Reshaping a minibinder against a Crp/Fnr family regulator

The surface this binder covers stretches from the target's N-terminal loop and a short helix, across several strands and their connecting loops, to the end of a helix much later in the chain. The target is a Crp/Fnr family transcriptional regulator from a Myxococcales bacterium, and the binder is a helical protein of 93 residues. All structures and binding outcomes here are computed, not measured.

Target sequence: MAQYANPFEHHIQLSPEELSSLAAFISPISYQAGATLFPHGEICRDLIILQSGLVRVYYLHDAREVNLRLLCAPAVATALSSLITEEPAEEWVEAVSEVSGFRLRLCDFEAAHAGGLVERLRRALAEQHYLSMERRLRTLQWKSAEERYAYFVRHMESDIVQRMPGYHVASYLGVTPESLSRVRNKRRAGS

Starting binder: DDDDDDDDDEEERERLIKRLYFLWLFFELVVLQFRRRIDRLARRFRFAVEDGEDAEEELEKFKEKLEEILEEADEQLREIRKDMRKTEEEIAE

Co-folded model of the target and the binder:
Amino acid sequence: MAQYANPFEHHIQLSPEELSSLAAFISPISYQAGATLFPHGEICRDLIILQSGLVRVYYLHDAREVNLRLLCAPAVATALSSLITEEPAEEWVEAVSEVSGFRLRLCDFEAAHAGGLVERLRRALAEQHYLSMERRLRTLQWKSAEERYAYFVRHMESDIVQRMPGYHVASYLGVTPESLSRVRNKRRAGS
Amino acid sequence: DDDDDDDDDEEERERLIKRLYFLWLFFELVVLQFRRRIDRLARRFRFAVEDGEDAEEELEKFKEKLEEILEEADEQLREIRKDMRKTEEEIAE
């Protein structure tokens, strides 16, 4: 199965001119665990390109946090629905661990530069998000916590499987933290 | 030569230095992506063997795909290094 985990992975070669143009809209970032990268209720105009760390994308359903995406570096973090629709974000994008990387002011770059690079970046981002959402949907087709976690272990990045806190994994899988804890303990004992 | 030329040269030099720093960061990002692709490939091999596939056949598939990934990475990293060298030459002017 093809993996489109990063929009720079597959077909983005930057000319010296393109890189020079892009570099003016990039700045380094560092966030502590728990920091909000993109808040709910604001129109998202930027991307964060992760060089290290773990991030989650979530929304509230009946006052419960539901994790839609779990990310580990290298990855692009953004409130994509807001970036596409130009409406206030319905989701939060939050650092789960300390994160570092850089912020790209995408909409400012688009306003200053026409051309194929912006189109390629947006396409790669959309393709990555589609595959990420399809992966979650396939995971949710399984009935039991055990089956969902087995699928998760096979298909998620190793860094997420190993480092993402259990309650965030449980939210992503649509199971209780208690059920996931039992499943994880059973797998460890059966090894 | 003049004060106006000196200011323009300084601004261009600063742009080129910033470009060089971001080429270096981009190089690092490509290395990280390369490592992710190898990890993904290694996991596919591991789970195929656990699922009962022929271990020797699956290892051969893994080696072949790994070589393809390494060639792609080498090509991309060479292109970034070329751009870094070109930028360094422009800074030296």

The binder's first helix lies along this surface, running from target L19, A23 and I26, past Q51 and P74, to R154 and S158. Each design makes substitutions in the running best, which begins as the starting binder.

Design 1. L29->I and R43->Q alter the first helix, where L29 rests on target I49 and R43 hydrogen-bonds to target S158 and the backbone of R154 and M156. Benchmarked against the running best, the variant ranks about equally for predicted binding. I29 touches target I49 and Q51, while Q43 bonds to the backbone of V153. The binder shifts, and its D39 loses a hydrogen bond to target S158. Gains and losses may cancel, and neither substitution is kept.

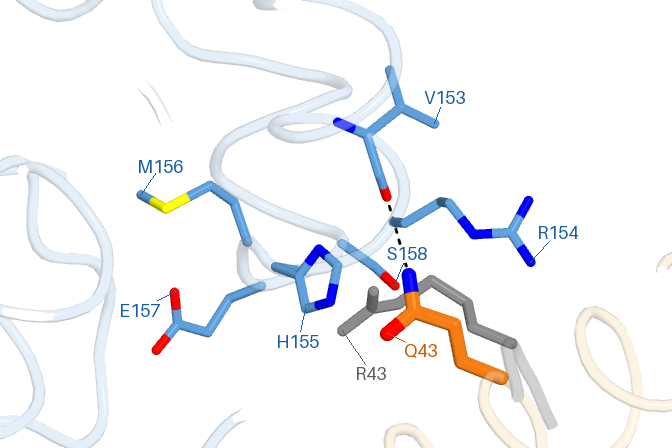
R43->Q near target V153, R154, M156 and S158, with the old side chain gray, the new one orange and target residues blue. Throughout, dashed lines are the polar contacts of just the one model drawn; only those that persist from model to model count as bonds in the text.

Design 2. Q33->I replaces a glutamine lying against target E9 and P74, and D83->Q replaces a second-helix aspartate that grazes target P16. With these substitutions, the predicted association with the target improves. I33 sits against target F8 and P74, and Q83 settles on P16, although binder E28 and R40 lose their bonds to target Q51 and E9. Isoleucine plausibly suits those nonpolar rings better than an amide does, but either substitution could be responsible. This becomes the running best.

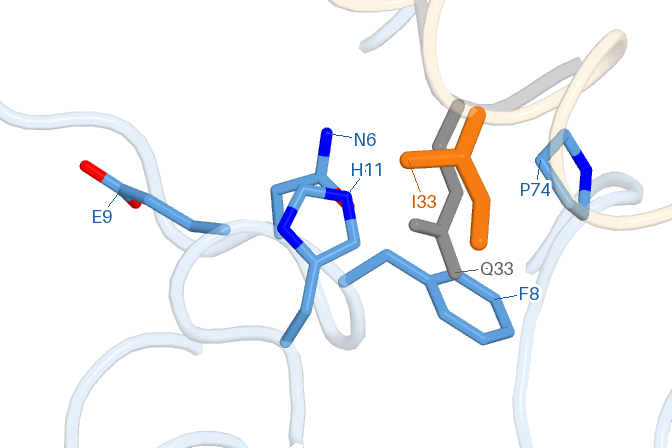
Q33->I among target N6, F8, E9, H11 and P74.

Design 3. K18->R changes a lysine that brushes target A23, A24 and I26. R36->Q shortens an arginine that hydrogen-bonds to the backbone of target C72, A73 and P74 and leans on P74 and E157. If the binder undergoes both, its complex is predicted to form far less readily. No reliable binding position emerges, so there are no new contacts to read. Losing the arginine's hydrogen bonds may contribute, but this pair cannot establish the cause. Both are dropped.

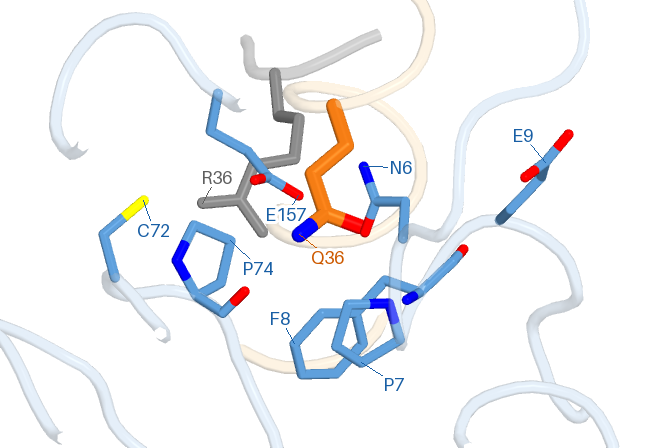
R36->Q, overlaid on the earlier design's pose, near target E9, C72, P74 and E157.

Design 4. R36->Q, at the arginine holding the target's C72 to P74 backbone, now comes with E50->L, at a glutamate with no stable target contact. Once these are introduced, the modelled interaction weakens sharply. Again the binder cannot be placed with confidence. The shared substitution suggests that this version of the binder relies on R36, though it has not been changed alone. The running best stands.

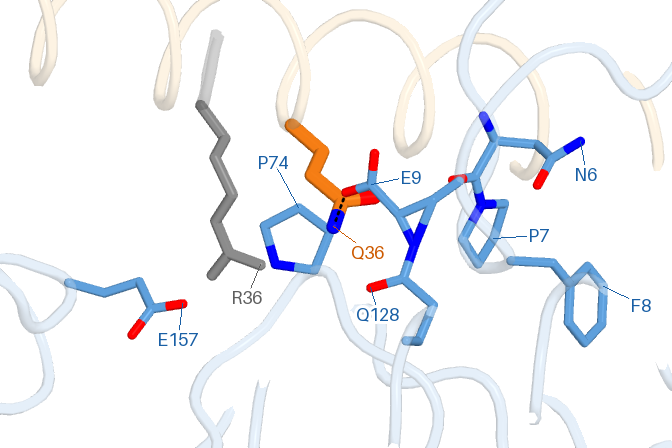
R36->Q near target E9, P74, Q128 and E157.

Design 5. Let's talk about K18->L and F22->I. The lysine only skims the target around A23, while the phenylalanine lies on target A23 and I26. Together, the substitutions leave predicted binding about the same. L18 now rests on A23, and I22 keeps the ring's partners. A smaller hydrophobic side chain appears sufficient to cover this patch, but neither substitution is carried forward.

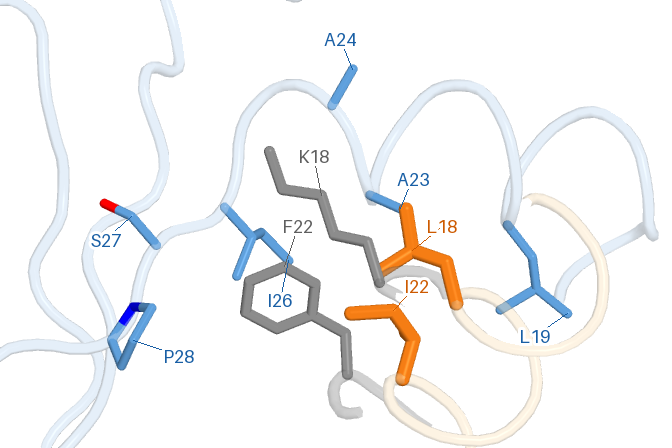
F22->I and K18->L beside target L19, A23, A24 and I26.

Design 6. R19->H replaces an arginine resting on target S20, and L23->V trims a leucine in light contact with target L19. Set against the running best, this variant ranks lower for predicted binding. H19 touches target L19 and S20, and V23 meets target L19, but binder F26 loses its contact with that leucine. Disturbed hydrophobic packing might be the cost, though hydrogen bonds are gained elsewhere and the contacts give no clear explanation. The pair is discarded.

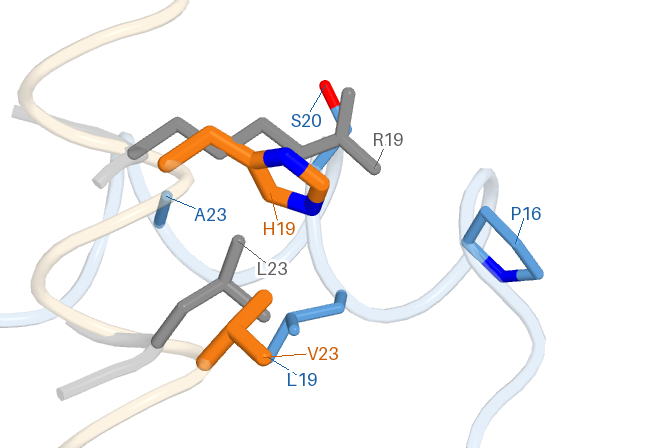
R19->H and L23->V facing target P16, L19, S20 and A23.

Design 7. R40->Q alters an arginine that, in the running best, just reaches target Y4. F47->H alters a ring lying against target R154. With this pair, the predicted association deteriorates severely, and no dependable complex emerges. Phenylalanine offers a broad nonpolar face to an arginine side chain, which the smaller, more polar histidine may not reproduce. Since R40 has so little contact here, F47 is the likelier source of the loss. Neither substitution stays.

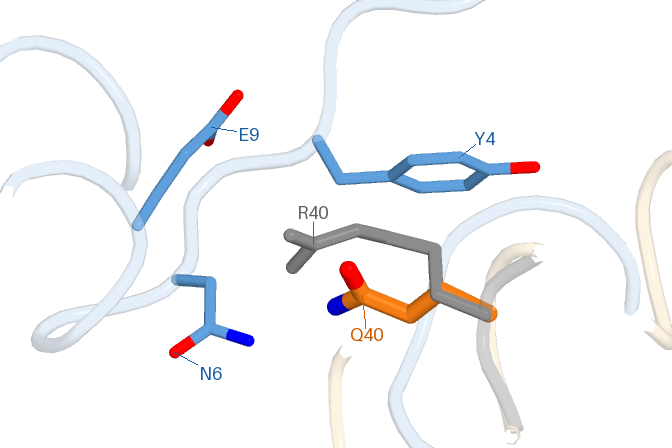
R40->Q, overlaid on the earlier design's pose, near target Y4, N6 and E9.

Design 8. L25->K replaces a leucine that sits on target F102 and makes a backbone hydrogen bond with target Q51. D51->G removes the binder's salt bridge to target R154. If the binder takes on both, the complex is expected to form much less readily. Its placement becomes uncertain. Either change could account for this: lysine puts a charge at a hydrophobic contact, while glycine gives up a charge pair and tends to destabilize helices. The running best is unchanged.

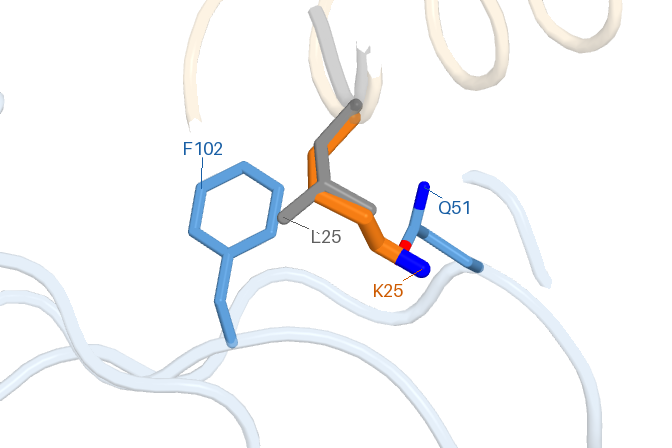
L25->K, overlaid on the earlier design's pose, beside target Q51 and F102.

Design 9. F22->W enlarges the ring on target A23 and I26, and R44->K changes an arginine in marginal contact with target A2. Once both are in place, the computed interaction becomes much weaker. W22 keeps the old partners and also reaches target F102, while K44 has no stable contact. Tryptophan may be too bulky for a site that accepts isoleucine, although the contacts alone do not show why. Both are left behind.

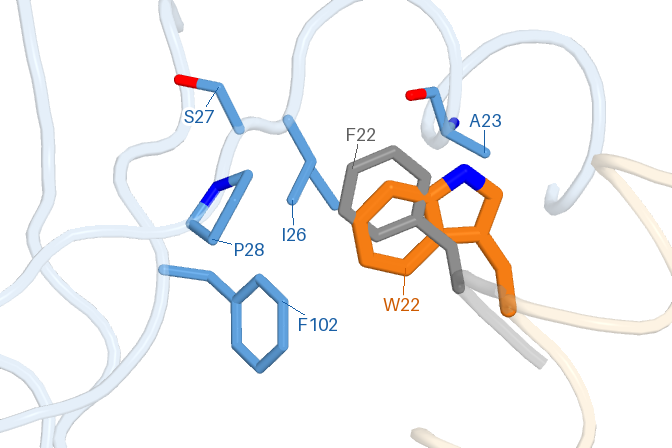
F22->W against target A23, I26, S27, P28 and F102.

Design 10. Next come F47->L and D51->I, which replace the ring resting on target R154 and the aspartate paired with its charge. They greatly reduce predicted binding, leaving no trustworthy arrangement of the two chains. Aliphatic side chains offer neither an aromatic face nor a negative charge. Together with designs 7 and 8, this points to the grip on R154 as important, without separating the two residues' roles. F47 and D51 remain.

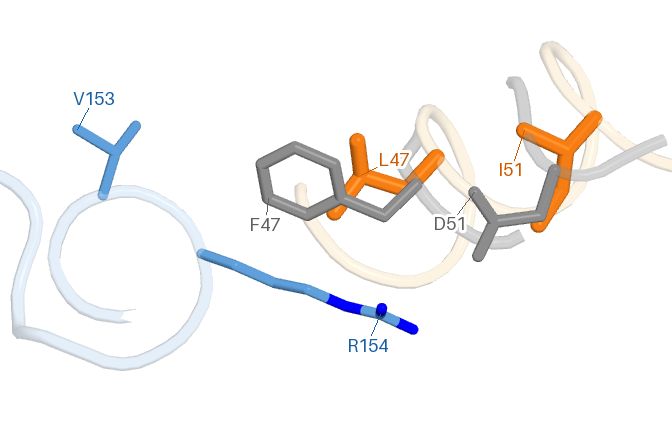
F47->L and D51->I beside target V153 and R154.

Design 11. R44->L changes the arginine grazing target A2, and E79->D shortens a second-helix glutamate with no lasting target contact. Compared with the running best, the variant ranks about level for predicted binding. L44 finds no steady partner, while D79 touches and hydrogen-bonds to target Y4. Lost contacts with target L14, P16 and E157 may offset that gain. The apparent tolerance at position 44 adds to the suspicion of tryptophan in design 9. Neither substitution is adopted.

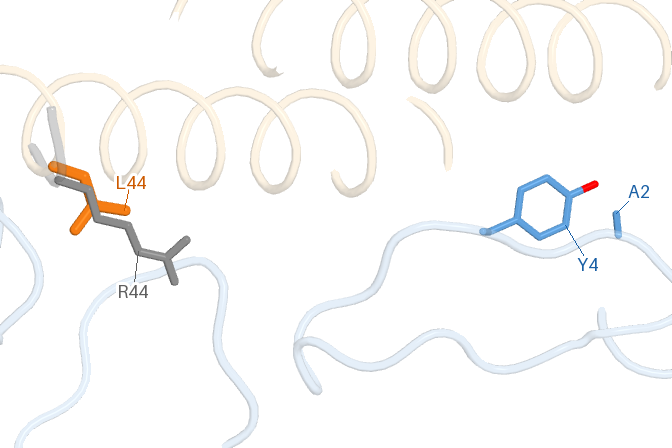
R44->L near target A2 and Y4.

Design 12. R19->F replaces the arginine on target S20, and F22->V shrinks the residue on target A23 and I26. With these two, the association with the target is predicted to improve. F19 spreads over target P16, L19 and S20, while V22 keeps A23 and I26 and adds L19. Binder K18 also gains a hydrogen bond to the backbone of target A23. A nonpolar ring at 19 with a compact neighbor at 22 may fit this short target helix more closely, though the credit cannot be divided. This is the new running best.

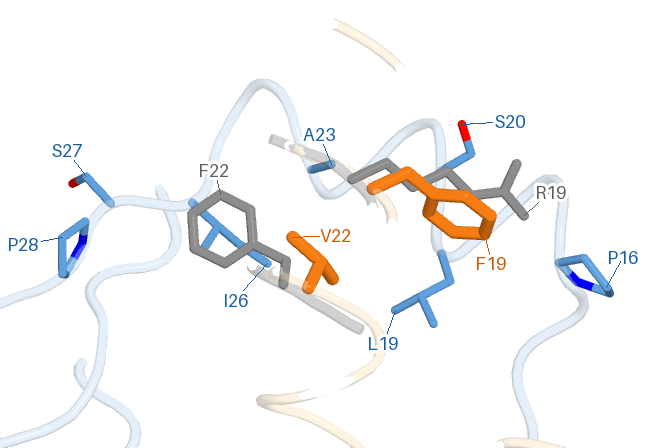
F22->V and R19->F along target P16, L19, S20, A23 and I26.

Design 13. R43->K changes the arginine bonded to target S158 and the backbone of M156, while K65->R changes a second-helix lysine with no steady partner on the target. If the binder undergoes both, its complex is predicted to form more readily. K43 hydrogen-bonds to the backbone of target V153 and M156 and lies against R154, and binder I33 gains contact with target P7. Backbone carbonyls at a helix end welcome a positive charge, and lysine may fit them better than arginine. R65 makes no steady contact, so K43 is the likelier contributor. Both are carried forward.

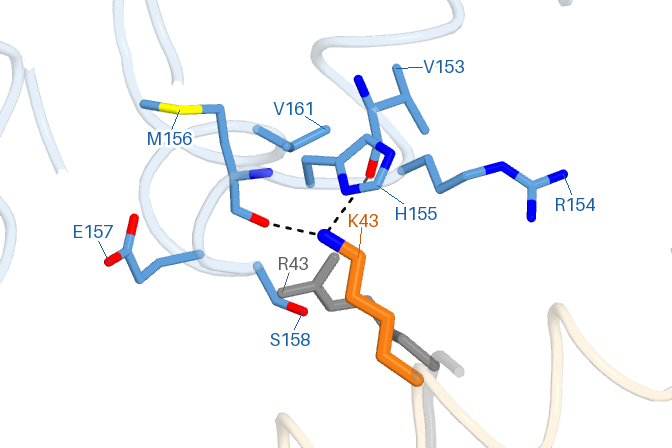
R43->K among target V153, R154, M156 and S158.

Design 14. F34->H replaces a ring that brushes target A5, and R40->D reverses the charge of an arginine now salt-bridged to target E9. Once these are introduced, the predicted interaction persists at about the same strength. Neither new residue holds a target contact. Some binder contacts with target A5 and P7 disappear, while K43 gains a bond to the backbone of target R154. The E9 salt bridge thus seems dispensable, which supports suspecting F47 in design 7. The running best stays.

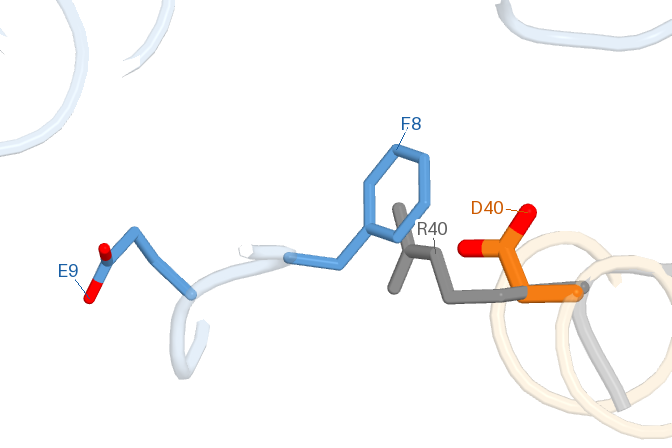
R40->D near target F8 and E9.

Design 15. Consider R36->Q with R37->Q. R36 still bonds to the backbone of target C72, A73 and P74, while R37 has no stable contact. The pair makes little difference to predicted binding. Q36 loses those hydrogen bonds but stays against P74, and Q37 skims target E9 and H10. The contrast with designs 3 and 4 could reflect the substitutions adopted since, or the different accompanying change; the contacts do not settle it. Neither glutamine is kept.

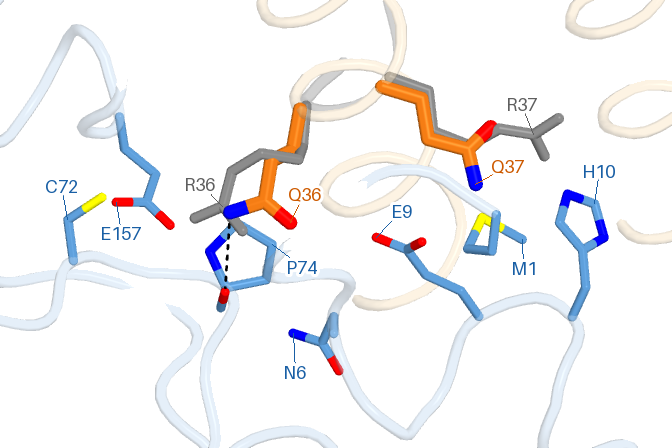
R36->Q and R37->Q near target E9, H10, C72, P74 and E157.

The overall best is design 13, carrying R19->F, F22->V, Q33->I, R43->K, K65->R and D83->Q. Its predicted binding ranks far above that of the starting binder, and its interface is modelled with confidence.

Final binder: DDDDDDDDDEEERERLIKFLYVLWLFFELVVLIFRRRIDRLAKRFRFAVEDGEDAEEELEKFKERLEEILEEADEQLREIRKQMRKTEEEIAE

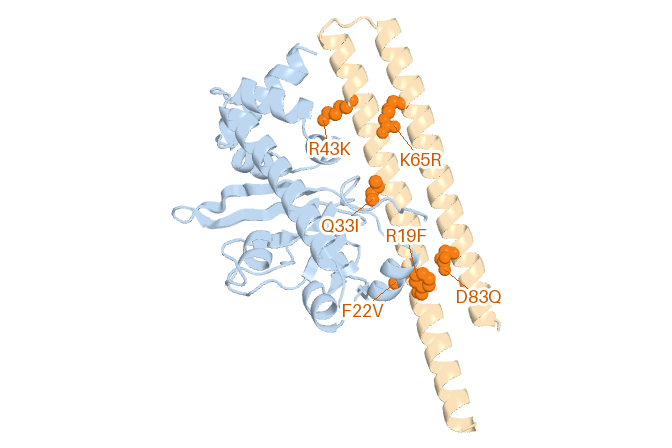
The whole final complex, with the target pale blue, the binder pale orange and side chains that differ from the start as orange spheres.

The predictions favor a helix with a hydrophobic face and polar anchors. On the binder, that means phenylalanine at 19 and a compact hydrophobe at 22 against target L19, S20, A23 and I26. Nonpolar residues at 25, 26 and 29 cover target F102, L14 and I49, with isoleucine at 33 between target P7 and P74. Farther along, the predictions favor lysine at 43 for the backbone of target V153 and M156, and an aromatic F47 with an acidic D51 for target R154. Arginine at 36 is the safer choice for the target's C72 to P74 backbone, though not always required, while binder positions 34, 40 and 44 look permissive.

With the caution that every substitution was tested in a pair, the predictions argue against tryptophan at 22, a charge at 25, histidine at 19 combined with valine at 23, and above all loosening the hold on target R154.